User: The target is a bacterial type II toxin-antitoxin system toxin of the RelE/ParE family: MSAYHVEIAPGAERDIQEAFLWYVERNRLMADAFRAEVFDSIDRVGTSPLGKAADTLGNRSRVLHRFPYSVVYEVTENTVTILAVAHHRRLPGYWRAKTQR

The starting binder is a nanobody: DVQLVESGGGVVQPGGSLRLSCVASGYIDGPFNGGWYRQAPGKEREKVAHIFWLGYANYADSAKGRFTISRDESKNTVYLQMNSLRPEDTAAYYCRARDLDGDADYWGQGTLVTVSS

A model of the two together, with the target as the first chain:
Amino acid sequence: MSAYHVEIAPGAERDIQEAFLWYVERNRLMADAFRAEVFDSIDRVGTSPLGKAADTLGNRSRVLHRFPYSVVYEVTENTVTILAVAHHRRLPGYWRAKTQR
Amino acid sequence: DVQLVESGGGVVQPGGSLRLSCVASGYIDGPFNGGWYRQAPGKEREKVAHIFWLGYANYADSAKGRFTISRDESKNTVYLQMNSLRPEDTAAYYCRARDLDGDADYWGQGTLVTVSS
């Protein structure tokens, strides 16, 4: 059984909300598929968070299969924190803005 | 302003079940984003379960397999189904709602759950 606790930072939740609403305005089936794949990716990250190497900033990521997004996260002790769900055209690190939410 | 009203607490024997409800008034029309925390005497408040805007549910290890968070499709209500209750589940249970647009969190006043023989 996985012992990792999953936290979703407010910034990541905003990312998911913005992306979902963008899809819902264009294609409801795509929006539903996006939601399902994001949930699956978060669950997979929570189960095996160390399978991806950390970058120089300590971030790890998991690319979605059908959508141009990555789940960006960090691992601290037994906690996985989802930092962003980043569209691939966004600048790396945008989720580490100084206001820290 | 958002107001949260919890209900469903009470006294139950070990192994019993309770269903907590939290009704939000003034909450933005949309899926409830929030969950349940608890605080036992002499302990810090701890997360029990949270359901996010799109429906992803997150549980404390102590709650996994025994508790289920859900919400009403008509919105504004979140539930915590608590099964196989143990004496260590005795606490005040608090509803929390997160408002990402307003960058704010709201808390209810709590409902007491007592598990004793």

Where do they meet?

Model: The site spans the target's strand residues Val6 to Ile8 and helical residues including Pro10, Glu13, Arg14, Gln17, Phe20, Arg35, Phe39 and Asp43. The binder's CDR2 covers the hydrophobic part, CDR1 reaches Glu13, and CDR3 meets Pro10, Glu13 and Arg14. Numbering is sequential along each chain, not by an antibody scheme. All structures and binding effects here are computed, not measured.

User: What happens if the binder's Asn33 goes to Lys and Arg98 to His?

Model: The pair is predicted to weaken binding. Asn33 hydrogen-bonds to the target's Glu13, while Arg98 forms a salt bridge with it and rests on Pro10. The mutant has no reliable pose, but disturbing both partners of Glu13 may be the cost.

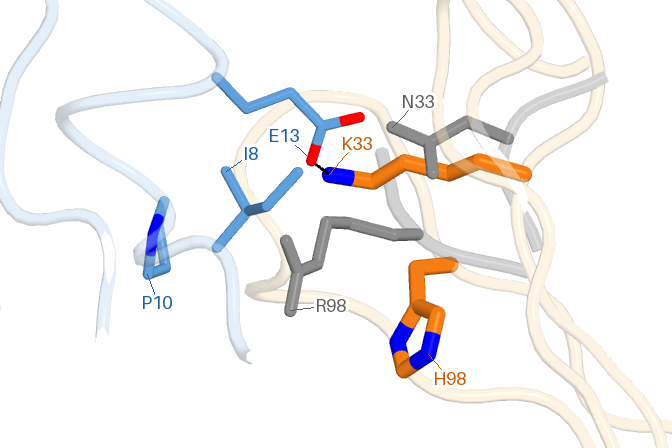
Arg98 to His and Asn33 to Lys near Ile8, Pro10 and Glu13, with old side chains gray, new ones orange and target residues blue. Here and below, any dashes link polar atoms that lie close in one sampled model; some don't hold up in repeat predictions, and the text doesn't count them.

User: What about Phe52 to Tyr, Trp53 to Ile and Gly55 to His?

Model: Predicted affinity increases greatly, making this the best design so far. Tyr52 keeps the packing on the target's Ile8 and Glu13, and His55 grazes Arg35. Ile53 retains the backbone hydrogen bond to Glu13 and contact with Gln17, but trades Phe20 and Leu21 for Glu13 and Ile16. The smaller side chain may fit the helix better, though no change is isolated and binder Arg98 loses its salt bridge.

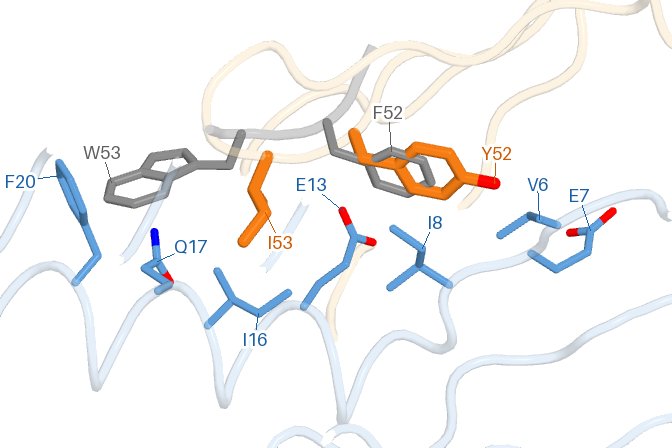
Trp53 to Ile and Phe52 to Tyr near the target's Ile8, Glu13, Ile16 and Gln17.

User: From there, Tyr52 to His, Arg96 to Ser, Arg98 to His and Leu100 to Phe?

Model: This is expected to reduce affinity sharply, and no dependable pose emerges. Both arginines have only marginal contacts, so altered packing on the target's Glu13 at binder positions 52 and 100 may matter more.

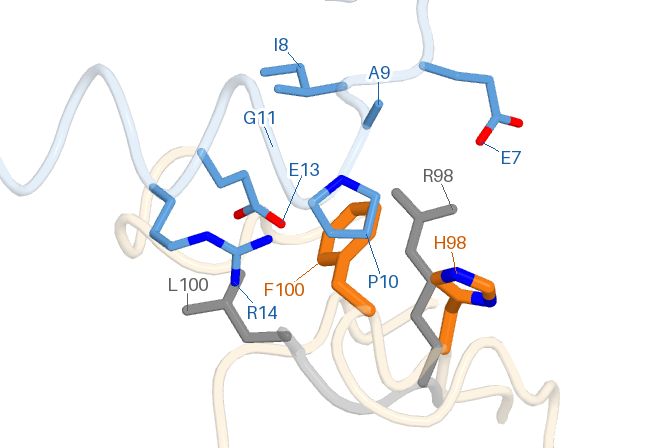
Leu100 to Phe and Arg98 to His, overlaid on the earlier pose, near the target's Pro10, Glu13 and Arg14.

User: Asn33 to Tyr, Tyr52 to Leu, Leu54 to Trp and Arg96 to Tyr?

Model: Predicted affinity decreases steeply, leaving the pose uncertain. Leu54 nestles against the target's Phe20, Arg35 and Phe39, where tryptophan may be too large, but any of the changes could contribute.

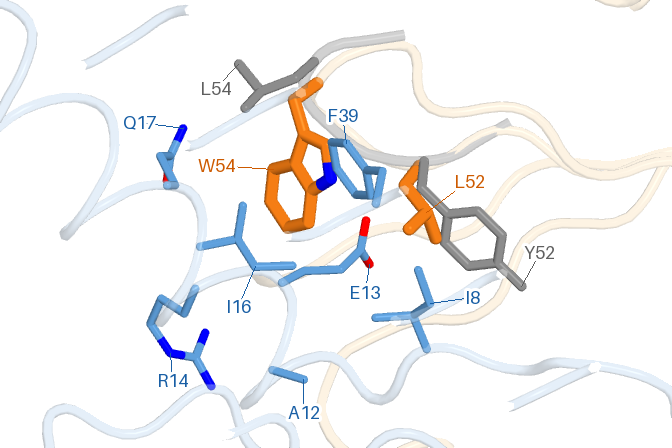
Tyr52 to Leu and Leu54 to Trp, overlaid on the earlier pose, near the target's Ile8, Glu13 and Phe39.

User: Tyr52 to Phe, His55 to Asp and Arg98 to Glu?

Model: These are predicted to weaken binding. Positions 52 and 55 keep their contacts, while Glu98 loses arginine's light touch on the target's Pro10. A negative charge near the target's Glu13 is plausibly unfavorable.

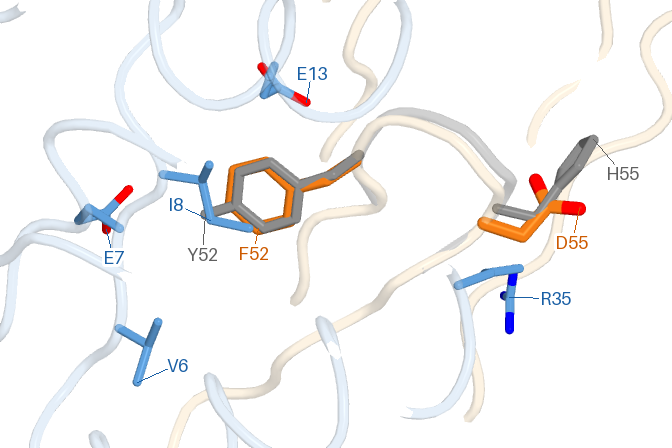
Tyr52 to Phe and His55 to Asp near the target's Ile8, Glu13 and Arg35.

User: Asn33 to His, Leu54 to Tyr and Tyr56 to Phe?

Model: The mutant is expected to reduce affinity greatly and cannot be placed reliably. Tyr56 lies against the target's Ile8, Phe39, Ile42 and Asp43, hydrogen-bonding to the last. Phenylalanine lacks that hydroxyl, and the larger residues at 33 and 54 may crowd the site.

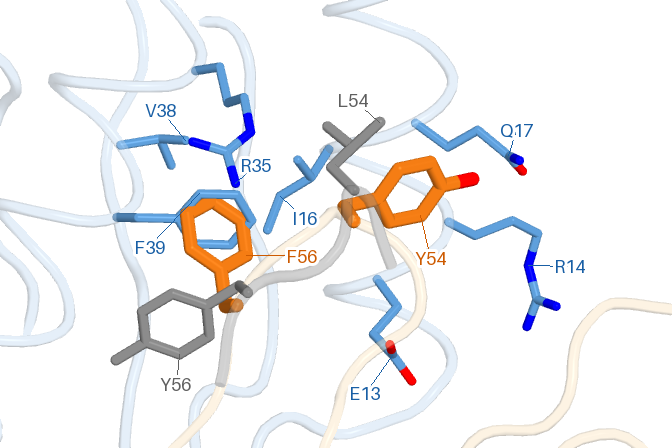
Leu54 to Tyr and Tyr56 to Phe, overlaid on the earlier pose, near the target's Ile16, Arg35 and Phe39.

User: Asn33 to Ser with Tyr56 to Leu?

Model: Predicted affinity decreases markedly, with no trustworthy pose. Serine could still hydrogen-bond to the target's Glu13, whereas leucine offers neither tyrosine's ring nor its bond to Asp43.

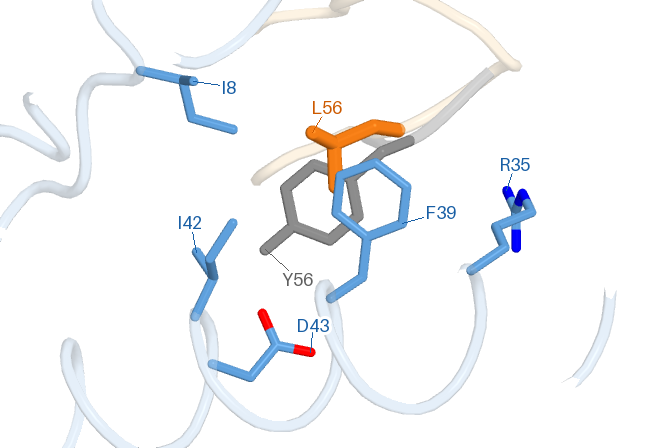
Tyr56 to Leu, overlaid on the earlier pose, near the target's Ile8, Phe39 and Asp43.

User: Tyr56 to Glu with Asp101 to Asn?

Model: Together they are predicted to weaken binding severely. The pose is unresolved, but glutamate would bring a charge to a hydrophobic patch beside the target's acidic Asp43. The binder also gives up Asp101's salt bridge to Arg14.

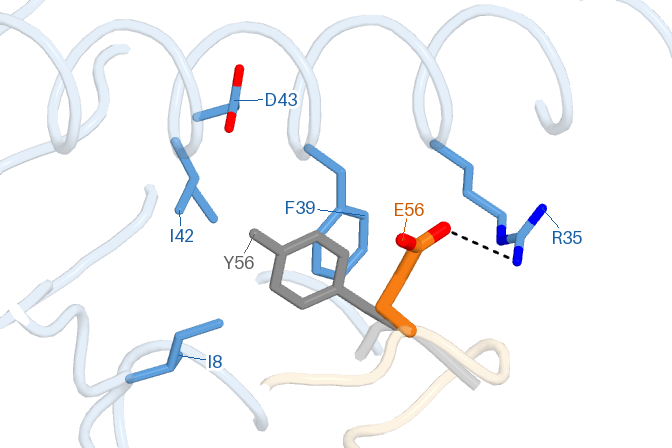
Tyr56 to Glu near the target's Ile8, Phe39, Ile42 and Asp43.

User: Tyr56 to Phe, Asn58 to Phe, Asp99 to Gly and Leu100 to Phe?

Model: Predicted affinity decreases substantially, and the placement is unreliable. The changes remove the groups that hydrogen-bond from position 56 to the target's Asp43 and from 58 to its Val6 backbone, which may explain the drop.

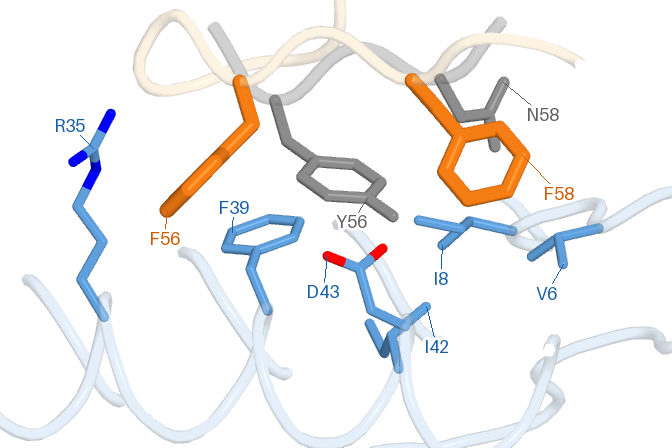
Tyr56 to Phe and Asn58 to Phe near the target's Val6, Ile8 and Asp43.

User: Pro31 to Ser with Asn33 to Ser?

Model: This pair is expected to enhance affinity and becomes the best design so far. Ser33 preserves the hydrogen bond to the target's Glu13, and Ser31 brushes Gln17, where proline has no steady contact. Since Ser33 is tolerated here, Leu56 looks the likelier cause of the loss when those two are paired.

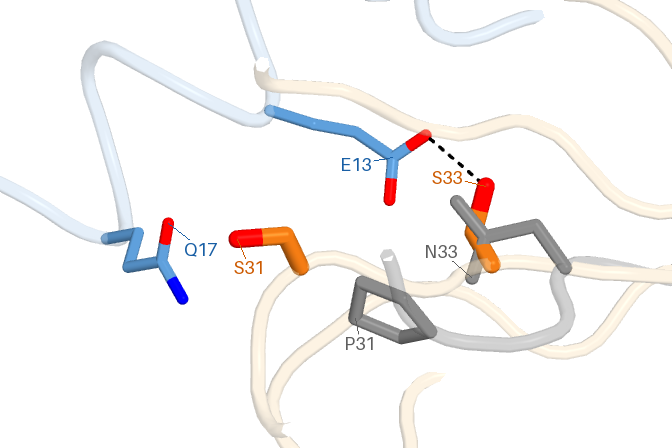
Asn33 to Ser and Pro31 to Ser near the target's Glu13 and Gln17.

User: Building on that, Asp29 to Ser, Gly30 to Asn and Ala57 to Thr?

Model: Predicted affinity is essentially unchanged, so these are not kept. None of the new residues holds a steady contact. Gly30's backbone hydrogen bond to the target's Gln17 and Asn58's bond to Val6 both disappear, and the contacts do not show why that costs so little.

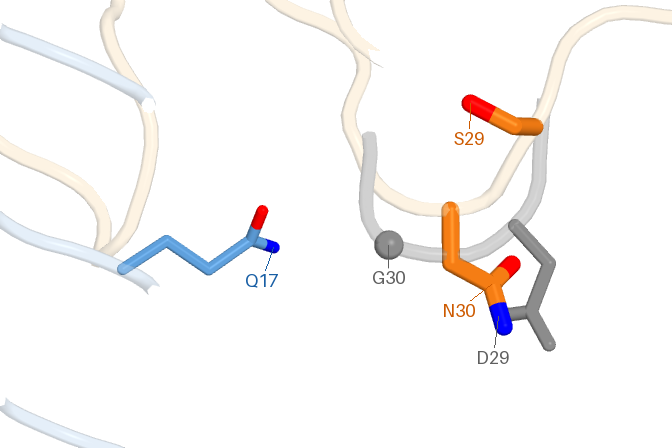
Gly30 to Asn and Asp29 to Ser near the target's Gln17.

User: Phe32 to Arg, Leu100 to Ile, Gly102 to Ser and Asp103 to Ser?

Model: The set is predicted to strengthen binding and is carried forward as the best design so far. Ile100 shifts its packing from the target's Pro10 to Arg14, keeping Glu13 and the backbone hydrogen bond to Arg14. Asp103 has no steady contact by this stage, whereas Ser103 rests on Pro10 and hydrogen-bonds to Arg14. This fuller grip may account for the gain, as Arg32 and Ser102 make no lasting contact.

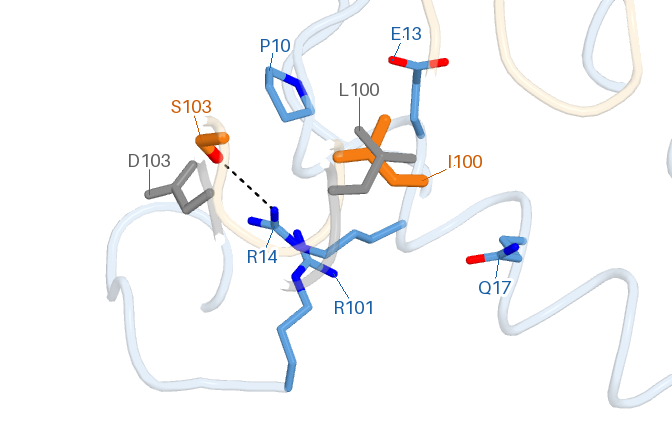
Leu100 to Ile and Asp103 to Ser near the target's Pro10, Glu13 and Arg14.

User: Ile53 to Leu, His55 to Ile, Asn58 to Gly and Ser103 to Leu?

Model: Predicted affinity decreases sharply, without a dependable pose. Gly58 and Leu103 lack the polar side chains that bond to the target's Val6 backbone and Arg14, a plausible cause.

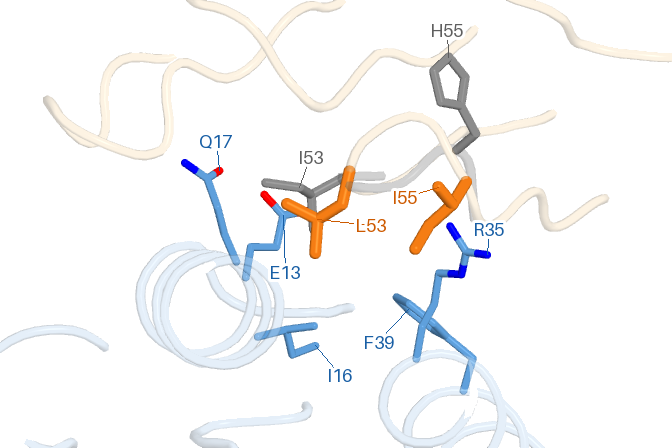
Ile53 to Leu and His55 to Ile near the target's Glu13, Gln17 and Arg35.

User: Ile53 to Leu with Tyr56 to Met?

Model: This is expected to reduce affinity greatly, and the pose is again uncertain. Methionine cannot reproduce tyrosine's bond to the target's Asp43, and leucine may fit less well than isoleucine against Glu13 and Gln17.

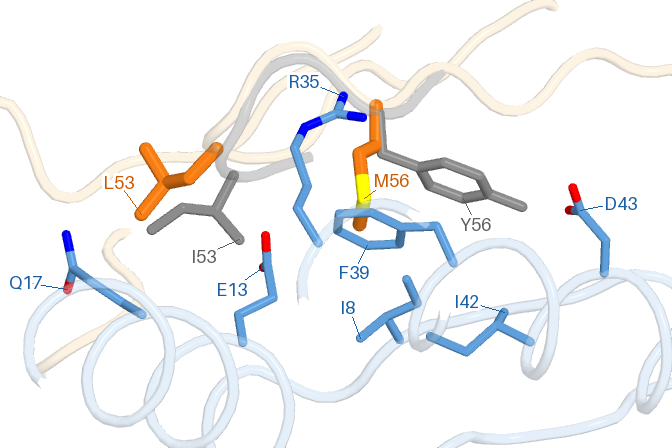
Tyr56 to Met and Ile53 to Leu, overlaid on the earlier pose, near the target's Gln17, Phe39 and Asp43.

User: Tyr56 to Phe, Arg98 to Tyr and Ser103 to Gly?

Model: The mutant is predicted to weaken binding. Phe56 keeps the packing but loses the hydrogen bond to the target's Asp43. In the best design so far, Arg98 bonds to Ile8's backbone and again forms a salt bridge with Glu13; Tyr98 manages only Pro10 packing and a hydrogen bond to Glu13. Gly103 loses serine's contacts, and binder Lys47 releases Val6, so the cost is probably shared.

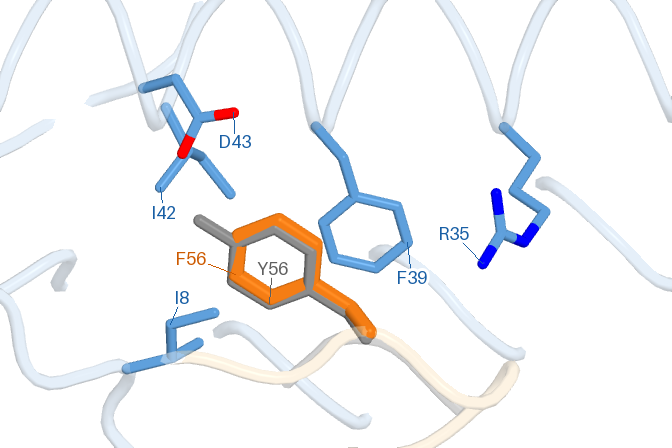
Tyr56 to Phe near the target's Ile8, Phe39 and Asp43.

User: Tyr52 to Trp with His55 to Tyr?

Model: Predicted affinity holds about level, and the best design so far stays. Trp52 still covers the target's Ile8 and Glu13, and packs on Glu7 instead of hydrogen-bonding to it. Tyr55, like histidine, only skims Arg35. Glu7 loses its salt bridge to binder Lys47 but gains binder Tyr37 and Arg96 as partners, which may compensate.

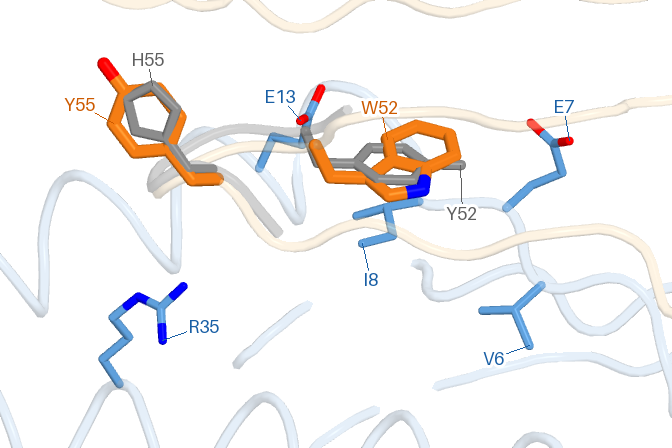
Tyr52 to Trp and His55 to Tyr near the target's Glu7, Ile8 and Arg35.

User: Arg98 to Glu, Ile100 to Leu and Ser103 to Asp?

Model: Predicted affinity decreases steeply. Glu98 loses all of arginine's contacts, perhaps repelled by the target's Glu13. Leu100 packs on Pro10 instead of Arg14, and Asp103 leaves both, merely grazing the target's Arg101. Binder Lys47 also loses its bond to Val6.

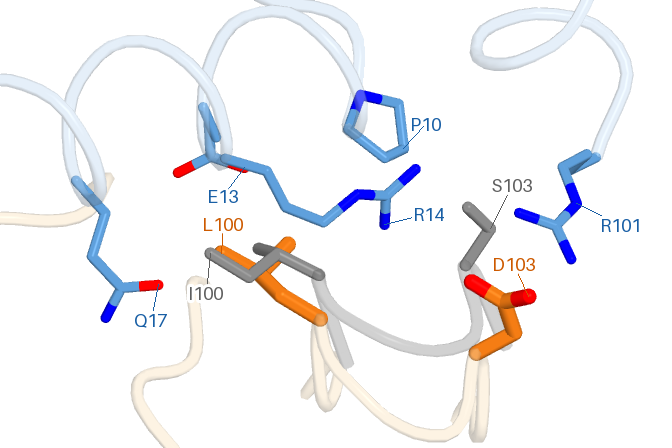
Ile100 to Leu and Ser103 to Asp near the target's Pro10, Arg14 and Arg101.

User: His55 to Gly, Tyr56 to Arg and Ser103 to Asp?

Model: These are expected to reduce affinity heavily, with no reliable placement. Arginine could in principle pair with the target's Asp43, but probably covers Ile8 and Phe39 poorly. Replacing Ser103 may add to the loss.

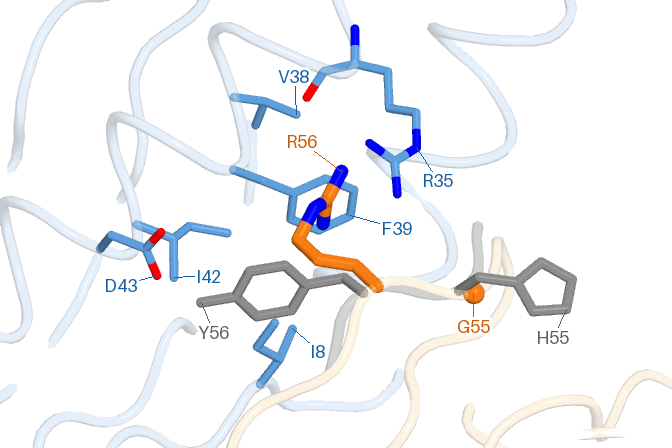
Tyr56 to Arg and His55 to Gly, overlaid on the earlier pose, near the target's Arg35, Phe39 and Asp43.

User: Ser31 to Trp, His55 to Glu, Asn58 to Met and Ile100 to Trp?

Model: The combination is predicted to weaken binding greatly. Trp100 spreads over the target's Pro10, Glu13, Arg14 and Gln17, but binder Ser103 loses its contacts. Trp31 drops serine's hydrogen bond to Gln17, Met58 exchanges the Val6 bond for packing, and Glu55 hardly reaches Arg35. Extra packing apparently does not repay the lost polar contacts.

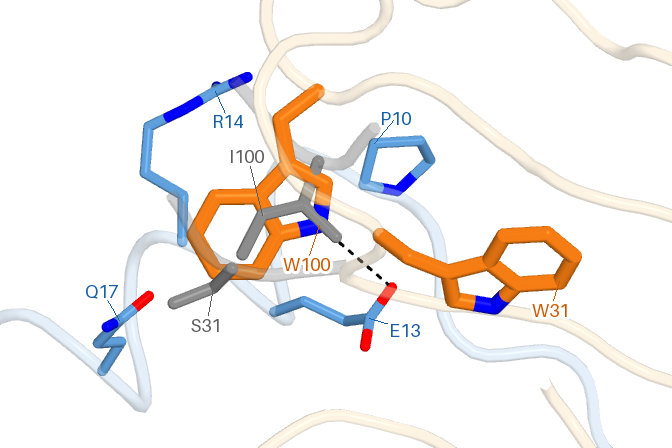
Ile100 to Trp and Ser31 to Trp near the target's Pro10, Glu13, Arg14 and Gln17.

User: Which design is best overall?

Model: It carries Pro31 to Ser, Phe32 to Arg, Asn33 to Ser, Phe52 to Tyr, Trp53 to Ile, Gly55 to His, Leu100 to Ile, Gly102 to Ser and Asp103 to Ser. Its modelled interface is confident, and predicted affinity increases greatly over the start.

Its sequence is: DVQLVESGGGVVQPGGSLRLSCVASGYIDGSRSGGWYRQAPGKEREKVAHIYILHYANYADSAKGRFTISRDESKNTVYLQMNSLRPEDTAAYYCRARDIDSSADYWGQGTLVTVSS

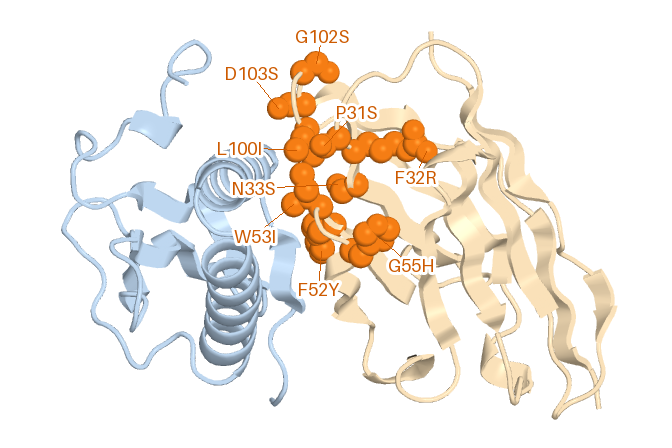
The final complex, with the target pale blue, the binder pale orange and side chains that differ from the start as orange spheres.

User: What does this target want from a binder?

Model: The predictions favor a hydrophobic CDR2 core edged with hydrogen bonds, although changes come in groups and individual roles remain inferences. Binder Tyr56 has the strongest support: its ring covers the target's Ile8 and Phe39, its hydroxyl reaches Asp43, and every mutant replacing it fares worse. Leu54 suits Phe20, Arg35 and Phe39, Ile53 suits the helix at Glu13 and Gln17, and position 52 favors a large aromatic such as Tyr or Trp.

Around that core, the predictions favor serines at binder positions 31, 33 and 103, bonding to the target's Gln17, Glu13 and Arg14 respectively. Arg98 pairs with Glu13, Ile100 packs on Glu13 and Arg14, and Lys47 and Asn58 hold the strand at Val6 and Glu7. They argue against acidic residues at 56 or 98, bulky ones at 33 or 54, and trading polar contacts for larger hydrophobic side chains.